# Minibinder variants against a Bacteroidota acyltransferase

The target is a phospholipid/glycerol acyltransferase domain-containing protein from Bacteroidota.

Target sequence: MIKDTPVKIIQWFFIGVEKFLLRHFASVKYLNEPTASEDKGTLVLMNHVSFLDGAIMHNFCRQVLKKRFKVMILEEQLKVFALLKYVGGFSVNRKSRNVIESLEYAAKLLDDPKNAVVIFPQGELYSMHLNRIHFENGLIHVLNKTKKPVQVIFAVFLIDYLDSLKPKARIYLQEYMGENTQSAMQDSYNIFYNDCKKQNRNFHKPPAWVTE

Starting binder sequence: SGDDEEDARRQARILYLLQRLFGAEMEMRRIAEEYRRRGGKDPELRRQYLAAKQDALDKIAVADAELAAAQ

Here is the predicted structure of the unmutated complex.
Amino acid sequence: MIKDTPVKIIQWFFIGVEKFLLRHFASVKYLNEPTASEDKGTLVLMNHVSFLDGAIMHNFCRQVLKKRFKVMILEEQLKVFALLKYVGGFSVNRKSRNVIESLEYAAKLLDDPKNAVVIFPQGELYSMHLNRIHFENGLIHVLNKTKKPVQVIFAVFLIDYLDSLKPKARIYLQEYMGENTQSAMQDSYNIFYNDCKKQNRNFHKPPAWVTE
Amino acid sequence: SGDDEEDARRQARILYLLQRLFGAEMEMRRIAEEYRRRGGKDPELRRQYLAAKQDALDKIAVADAELAAAQ
Repeated sequence: MIKDTPVKIIQWFFIGVEKFLLRHFASVKYLNEPTASEDKGTLVLMNHVSFLDGAIMHNFCRQVLKKRFKVMILEEQLKVFALLKYVGGFSVNRKSRNVIESLEYAAKLLDDPKNAVVIFPQGELYSMHLNRIHFENGLIHVLNKTKKPVQVIFAVFLIDYLDSLKPKARIYLQEYMGENTQSAMQDSYNIFYNDCKKQNRNFHKPPAWVTE
Repeated sequence: SGDDEEDARRQARILYLLQRLFGAEMEMRRIAEEYRRRGGKDPELRRQYLAAKQDALDKIAVADAELAAAQ
């Protein structure tokens, strides 16, 4: 039977791809790493700033959470950058009927405690310098359709060069323990996001005597 | 034995197809970056991007067929 063997070689291939792509960064740091729940599927919400976000989250799910990586991707992107479908990429279609199917599929994946499902709440790529992250409507539908409790983790991906020729990637993490409503989650995410931007601005601040 | 050799050949073929698909996706990215760098209006780079996209789609179809046949 070939199913298990083709899956293993595909996994090893994509670990190599991940390492190759992440060489773009001088460092990749996961900050305030959460403990993955053994009893719950894990939903990871991250701002979407780069095509490298997939490699960053694949590495995070594999090495920090130790869960199967699943990621919701716009269908038009997954059709073109199709390598992600071999490592857990699944599509969302902007047609109204297909949107609901994709959100319910994500909810089904989250009912398995071995899965980590990554969703970019903005739906598209945006600047990391935004003042506020707007959540796409219907994100809460995923959580309303799960049959089991879900662990929710906020991830904020920020890049800076600081004292380096290559960019430094910093992924700030916080487990969300609040109400599973769209407004509560969006507001809490934005409080965390703005705090992370403040921390990231202060990551490499010269001592006062250097500027005197 | 023969089953092990057949499995090894199949895995090698799948790995080869994935490597080619990865190369095609990297080429699409390279052309897209050049297109943006030149102001996002160069019709020759646009044609090159669309050709690279079609090549990647063709490779996706071959990889999908091979994985389906392996099931």

All structures and effects described here come from computation, and none has been measured experimentally.

## Positions along the binder's two helices

The first variant, Leu67Glu near the end of helix 2, is predicted to bind more weakly than the starting design, which remains the template. Neither version can be placed reliably on the target, so contacts cannot explain the difference. Exchanging a hydrophobic side chain for a carboxylate may make this surface harder to bury.

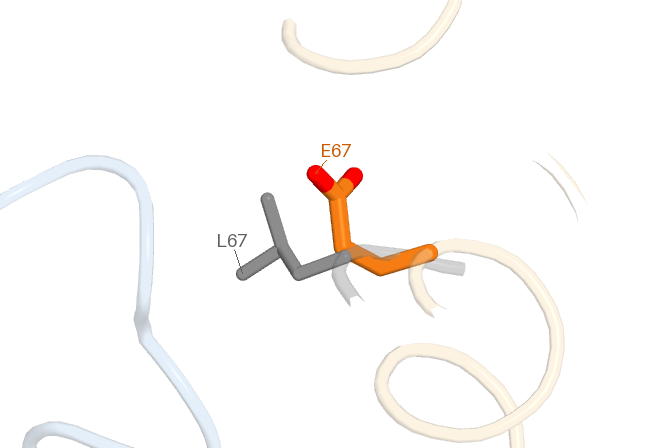
Leu67Glu with the old binder laid onto the new pose, the old side chain gray and the new one orange; target residues, blue in close-ups, are too distant to be drawn here. The close-ups each come from a single predicted structure, whose polar contacts are dashed; the description keeps to bonds found in a majority of the models.

With Ile60Lys, further back along helix 2, predicted affinity falls, and isoleucine is kept. The binding mode is uncertain before and after. One possible reason for the loss is that a flexible, charged lysine offers a poorer packing surface than a compact, nonpolar isoleucine.

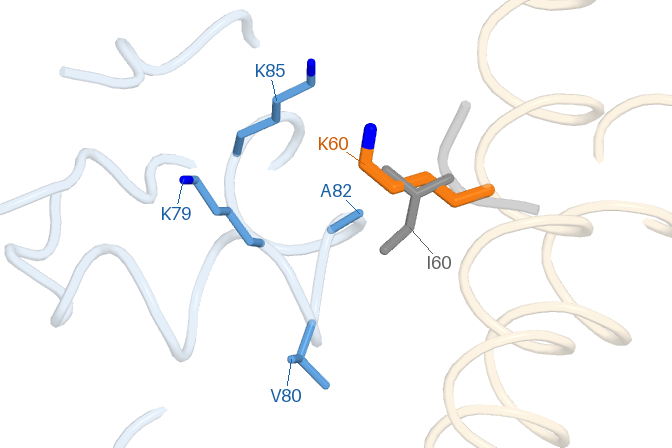
Ile60Lys, shown with target Lys79, Val80, Ala82 and Lys85.

Arg10Tyr, early in helix 1, leaves predicted binding essentially unchanged and is not carried forward. The tyrosine finds no consistent partner on the target, which may be why trading a positive charge for an aromatic ring matters so little.

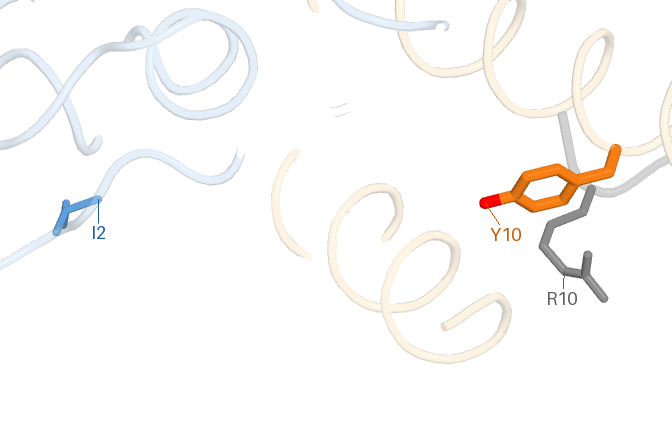
Arg10Tyr, shown with target Ile2.

On helix 2, Ala63Trp is predicted to be tolerated, without a gain that would change the template. Tryptophan offers far more nonpolar surface than alanine, but it makes no lasting contact with the target. The added bulk apparently goes unused.

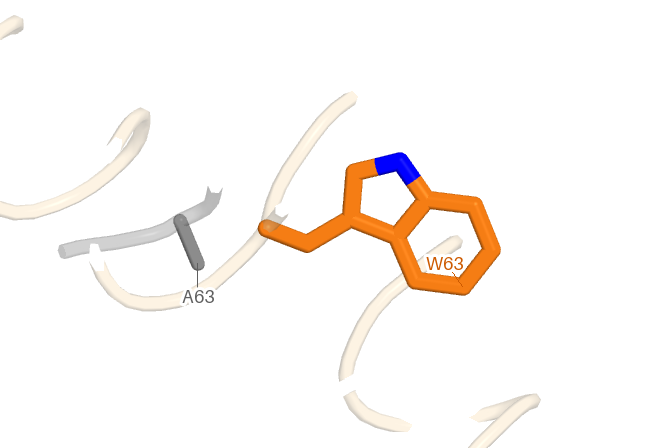
Ala63Trp with the old binder laid onto the new pose and no target residue near enough to draw.

The modelled interaction gets weaker with Leu15Ile/Ala63Glu, and both substitutions are dropped. The first moves a side-chain branch closer to the backbone of helix 1, while the second adds a negative charge to helix 2. There is no dependable arrangement of the complex to inspect, and the loss cannot be assigned to either one.

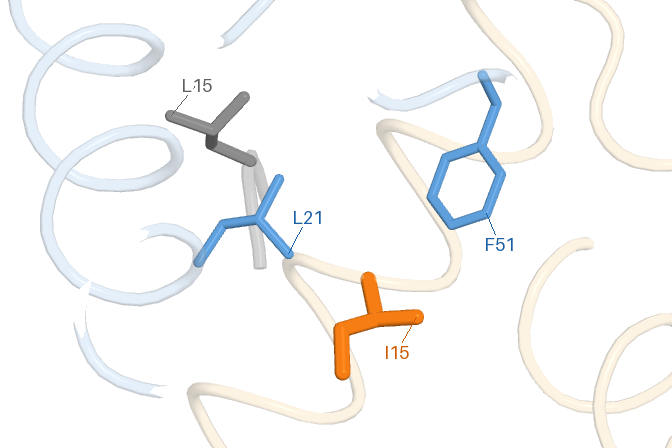
Leu15Ile with the old binder laid onto the new pose, shown with the target's Leu21 and Phe51.

## Around target Leu83

Predicted binding is about the same for Arg10Leu/Leu21Val, so the starting design is still the template. Both substitutions lie in helix 1, one removing a charge and the other shortening a hydrophobic side chain. The binder's placement remains unresolved, leaving no contacts to compare.

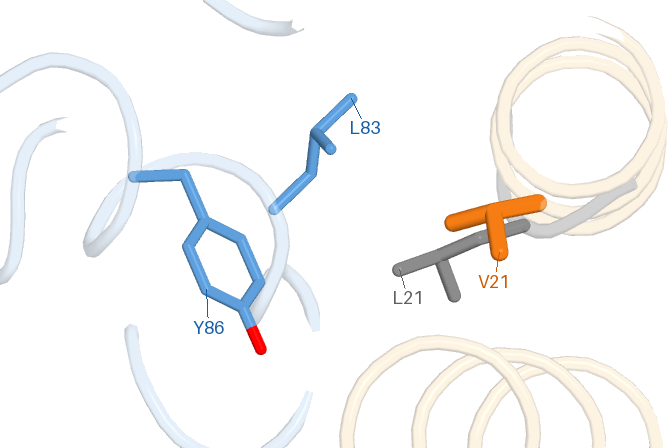
Leu21Val, shown with target Leu83 and Tyr86.

Leu21Thr is predicted to be advantageous and becomes the template. The binder now takes up a defined position, with Thr21 resting against target Leu83. Threonine is smaller than leucine, but the similarly sized valine brings no gain when paired with Arg10Leu. The hydroxyl may therefore matter as well as size, although no hydrogen bond from it to the target is seen and the valine is not tested alone.

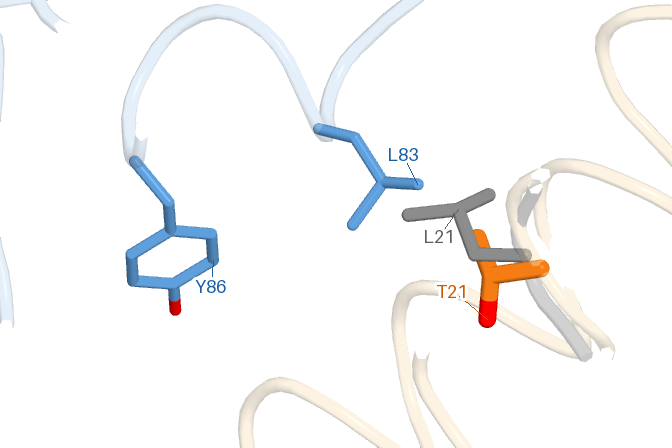
Leu21Thr, shown with target Leu83 and Tyr86.

On this template, Ile60Val reduces predicted binding and is set aside. Binder Ile60 reaches both Ala82 and Leu83 of the target, whereas valine, one carbon smaller, reaches only Ala82. Binder Ile14 picks up a contact with target Ile9, but this evidently does not compensate. Together with the lysine variant, the result suggests that position 60 needs a nonpolar side chain of sufficient length.

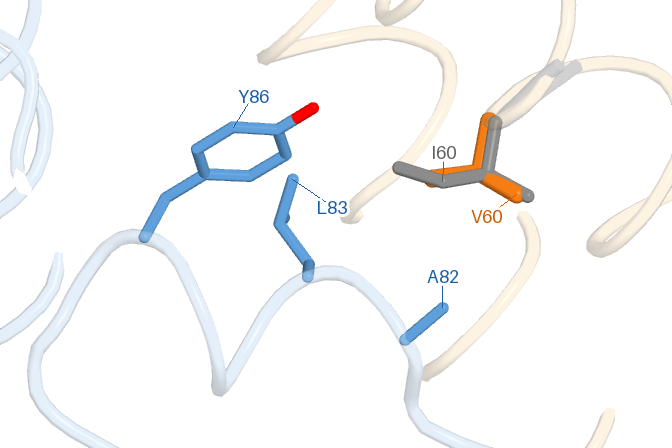
Ile60Val, shown with target Ala82, Leu83 and Tyr86.

## The target's Val80 to Tyr86 stretch and its N-terminal helix

Predicted affinity rises with Met28Phe/Leu67Val, and both substitutions enter the template. On helix 1, Phe28 lies against target Val80 and Phe81, as methionine does. On helix 2, Val67 keeps leucine's contact with target Tyr86. Elsewhere, binder Leu15 comes into contact with target Ile9, and binder Phe22 loses touch with target Phe20. A rigid ring may cover Val80 and Phe81 better than a flexible methionine, but the contributions of the two substitutions cannot be separated.

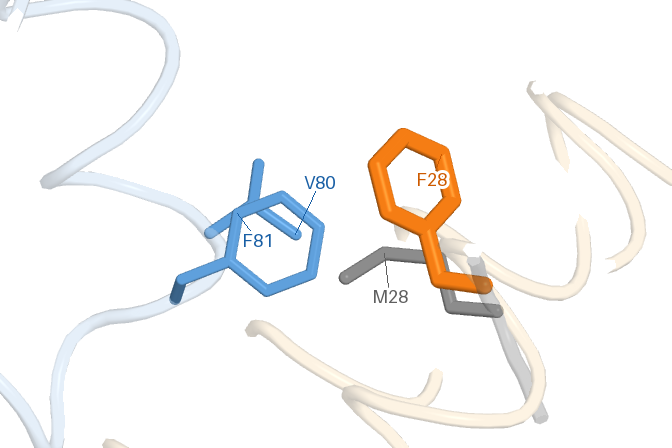
Met28Phe, shown with target Val80 and Phe81.

Leu15Phe, in helix 1, makes no appreciable difference to the modelled interaction, so leucine stays. The ring keeps leucine's contact with target Ile9 and extends to target Phe13. Either hydrophobic residue seems adequate here, and an additional contact does not necessarily raise predicted affinity.

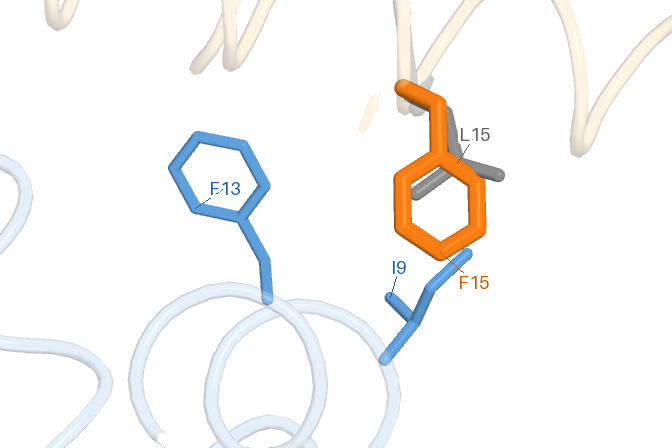
Leu15Phe, shown with target Ile9 and Phe13.

The Phe28Ile variant is predicted to bind more weakly, and the template retains Phe28. Both side chains touch target Val80 and Phe81, so the identity of the partners does not explain the drop. The quality of the fit may, since a broad aromatic face can cover more of this patch than a short, branched side chain.

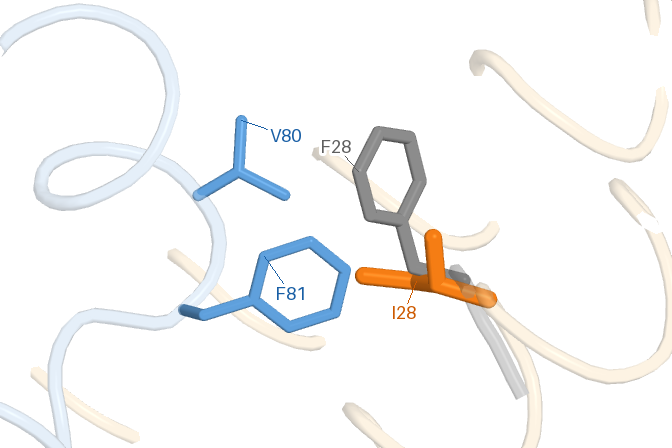
Phe28Ile, shown with target Val80 and Phe81.

Glu25Leu/Arg29Val, which removes two charges from helix 1, is predicted to be tolerated but is not adopted. In the template, Glu25 lies against target Phe81 and Leu83 and hydrogen-bonds to the backbone of Ala82 and Leu83, while Arg29 leans on target Phe51 and Phe81. Neither replacement holds a consistent target contact.

Packing also shifts elsewhere. Binder Phe22 and Met26 meet target Phe20, and binder Ala63 meets target Leu83. Meanwhile, binder Leu15, Thr21 and Met26 part from target Ile9, Leu83 and Phe51, respectively. The new contacts may offset the lost ones, so the neutral outcome need not mean that Glu25 and Arg29 are idle.

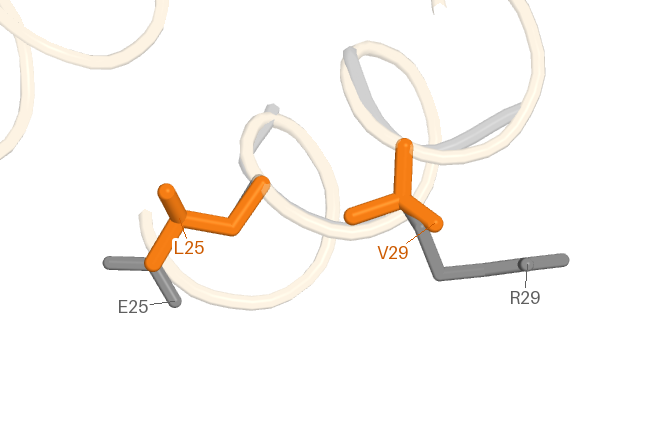
Glu25Leu/Arg29Val with the old binder laid onto the new pose and no target residue within drawing range.

With Val67Glu, predicted affinity falls sharply, and valine is kept. Val67 sits against the ring of target Tyr86, whereas the glutamate variant has no reliable placement at all. Burying a carboxylate there probably costs hydration without supplying a compensating partner. This agrees with Leu67Glu, since glutamate fares worse than either aliphatic residue it replaces.

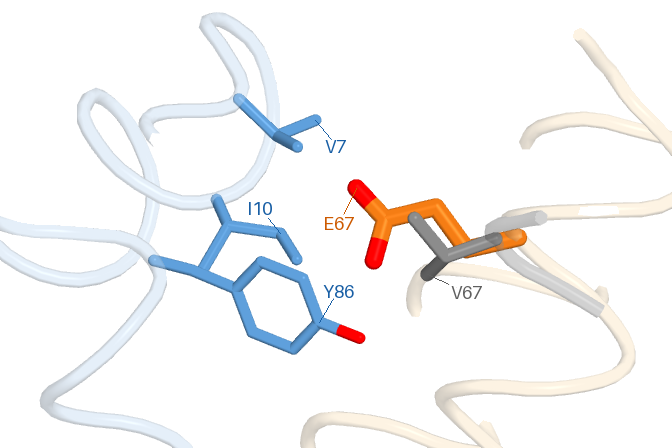
Val67Glu with the variant laid onto the earlier design's pose, shown with target Val7, Ile10 and Tyr86.

Glu25Arg/Val67Ile is predicted to be severely damaging, and the template stays as it is. The defined binding mode, with Glu25 bonded to the target backbone and Val67 against target Tyr86, gives way to an uncertain one. Arginine is longer than glutamate, oppositely charged and unable to accept hydrogen bonds from backbone amides. Because leucine also lacks those bonds yet is tolerated alongside Arg29Val, charge or bulk seems a likelier problem than lost bonds alone. The larger isoleucine at position 67 could also be responsible, as neither substitution is isolated.

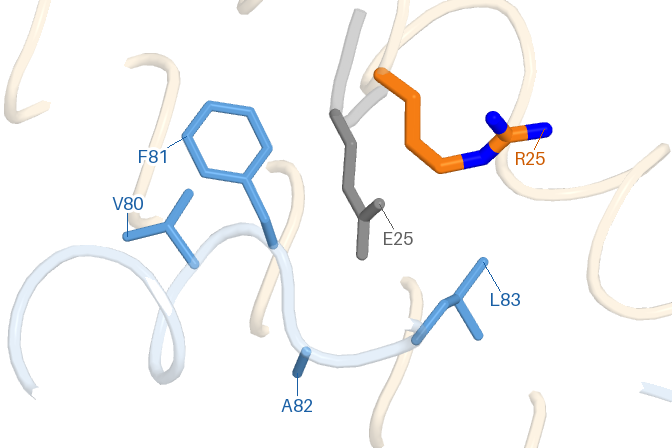
Glu25Arg with the variant laid onto the earlier design's pose, shown with target Val80, Phe81, Ala82 and Leu83.

The modelled interaction gets much stronger with Leu18Thr, in helix 1, and this substitution joins the template. Leucine touches target Ile10 and Phe13, while threonine keeps both and adds Leu83, bridging two segments that are far apart in the target's sequence. Binder Ile14 gains a contact with target Ile10, and binder Gln11 loses one with target Ile9. That a smaller residue reaches a new partner suggests that it lets the helix settle closer to the target.

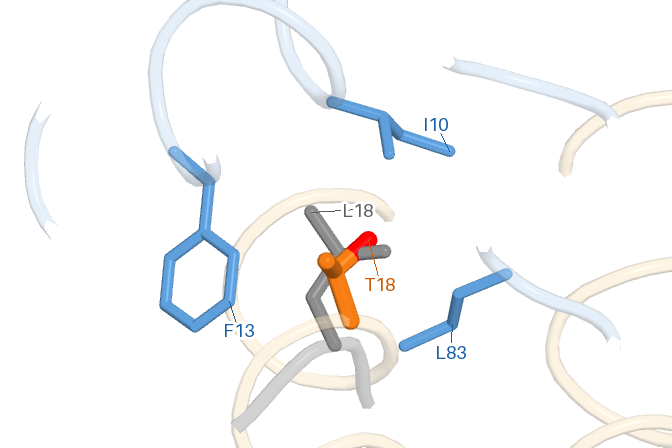
Leu18Thr, shown with target Ile10, Phe13 and Leu83.

## The interface as a whole

The best design carries Leu18Thr/Leu21Thr/Met28Phe/Leu67Val. It is predicted to bind far more tightly than the starting design, and its interface is modelled with confidence.

Final binder sequence: SGDDEEDARRQARILYLTQRTFGAEMEFRRIAEEYRRRGGKDPELRRQYLAAKQDALDKIAVADAEVAAAQ

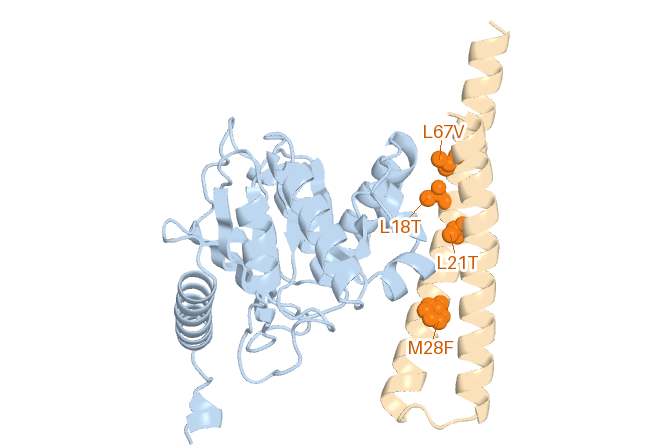
The whole final complex, with the target pale blue, the binder pale orange and the side chains that differ from the start as orange spheres.

The predictions favor a largely nonpolar binding face with small residues at its centre. On helix 1, threonine is preferred to leucine at positions 18 and 21, both against target Leu83. Larger hydrophobic side chains surround them: binder Ile14, Leu15 and Phe22 cover the target helix from Ile9 to Val17, and binder Met26 and Arg29 meet target Phe51 and Phe81. At position 28, an aromatic ring suits target Val80 and Phe81 better than isoleucine does.

On helix 2, the models favor the full reach of isoleucine at position 60, against target Ala82 and Leu83, and an aliphatic residue such as valine at position 67, against target Tyr86. Polar contacts come from binder Asp64, which forms a salt bridge with target Lys85 and a hydrogen bond to Tyr86 but is never varied, and from binder Glu25, whose bonds to the target backbone appear replaceable when packing shifts.

The changes predicted to be worth avoiding are lysine or valine at position 60, glutamate at 67, isoleucine at 28, and the pairs Glu25Arg/Val67Ile and Leu15Ile/Ala63Glu. The aromatic residues tried at positions 10, 15 and 63 bring no predicted benefit.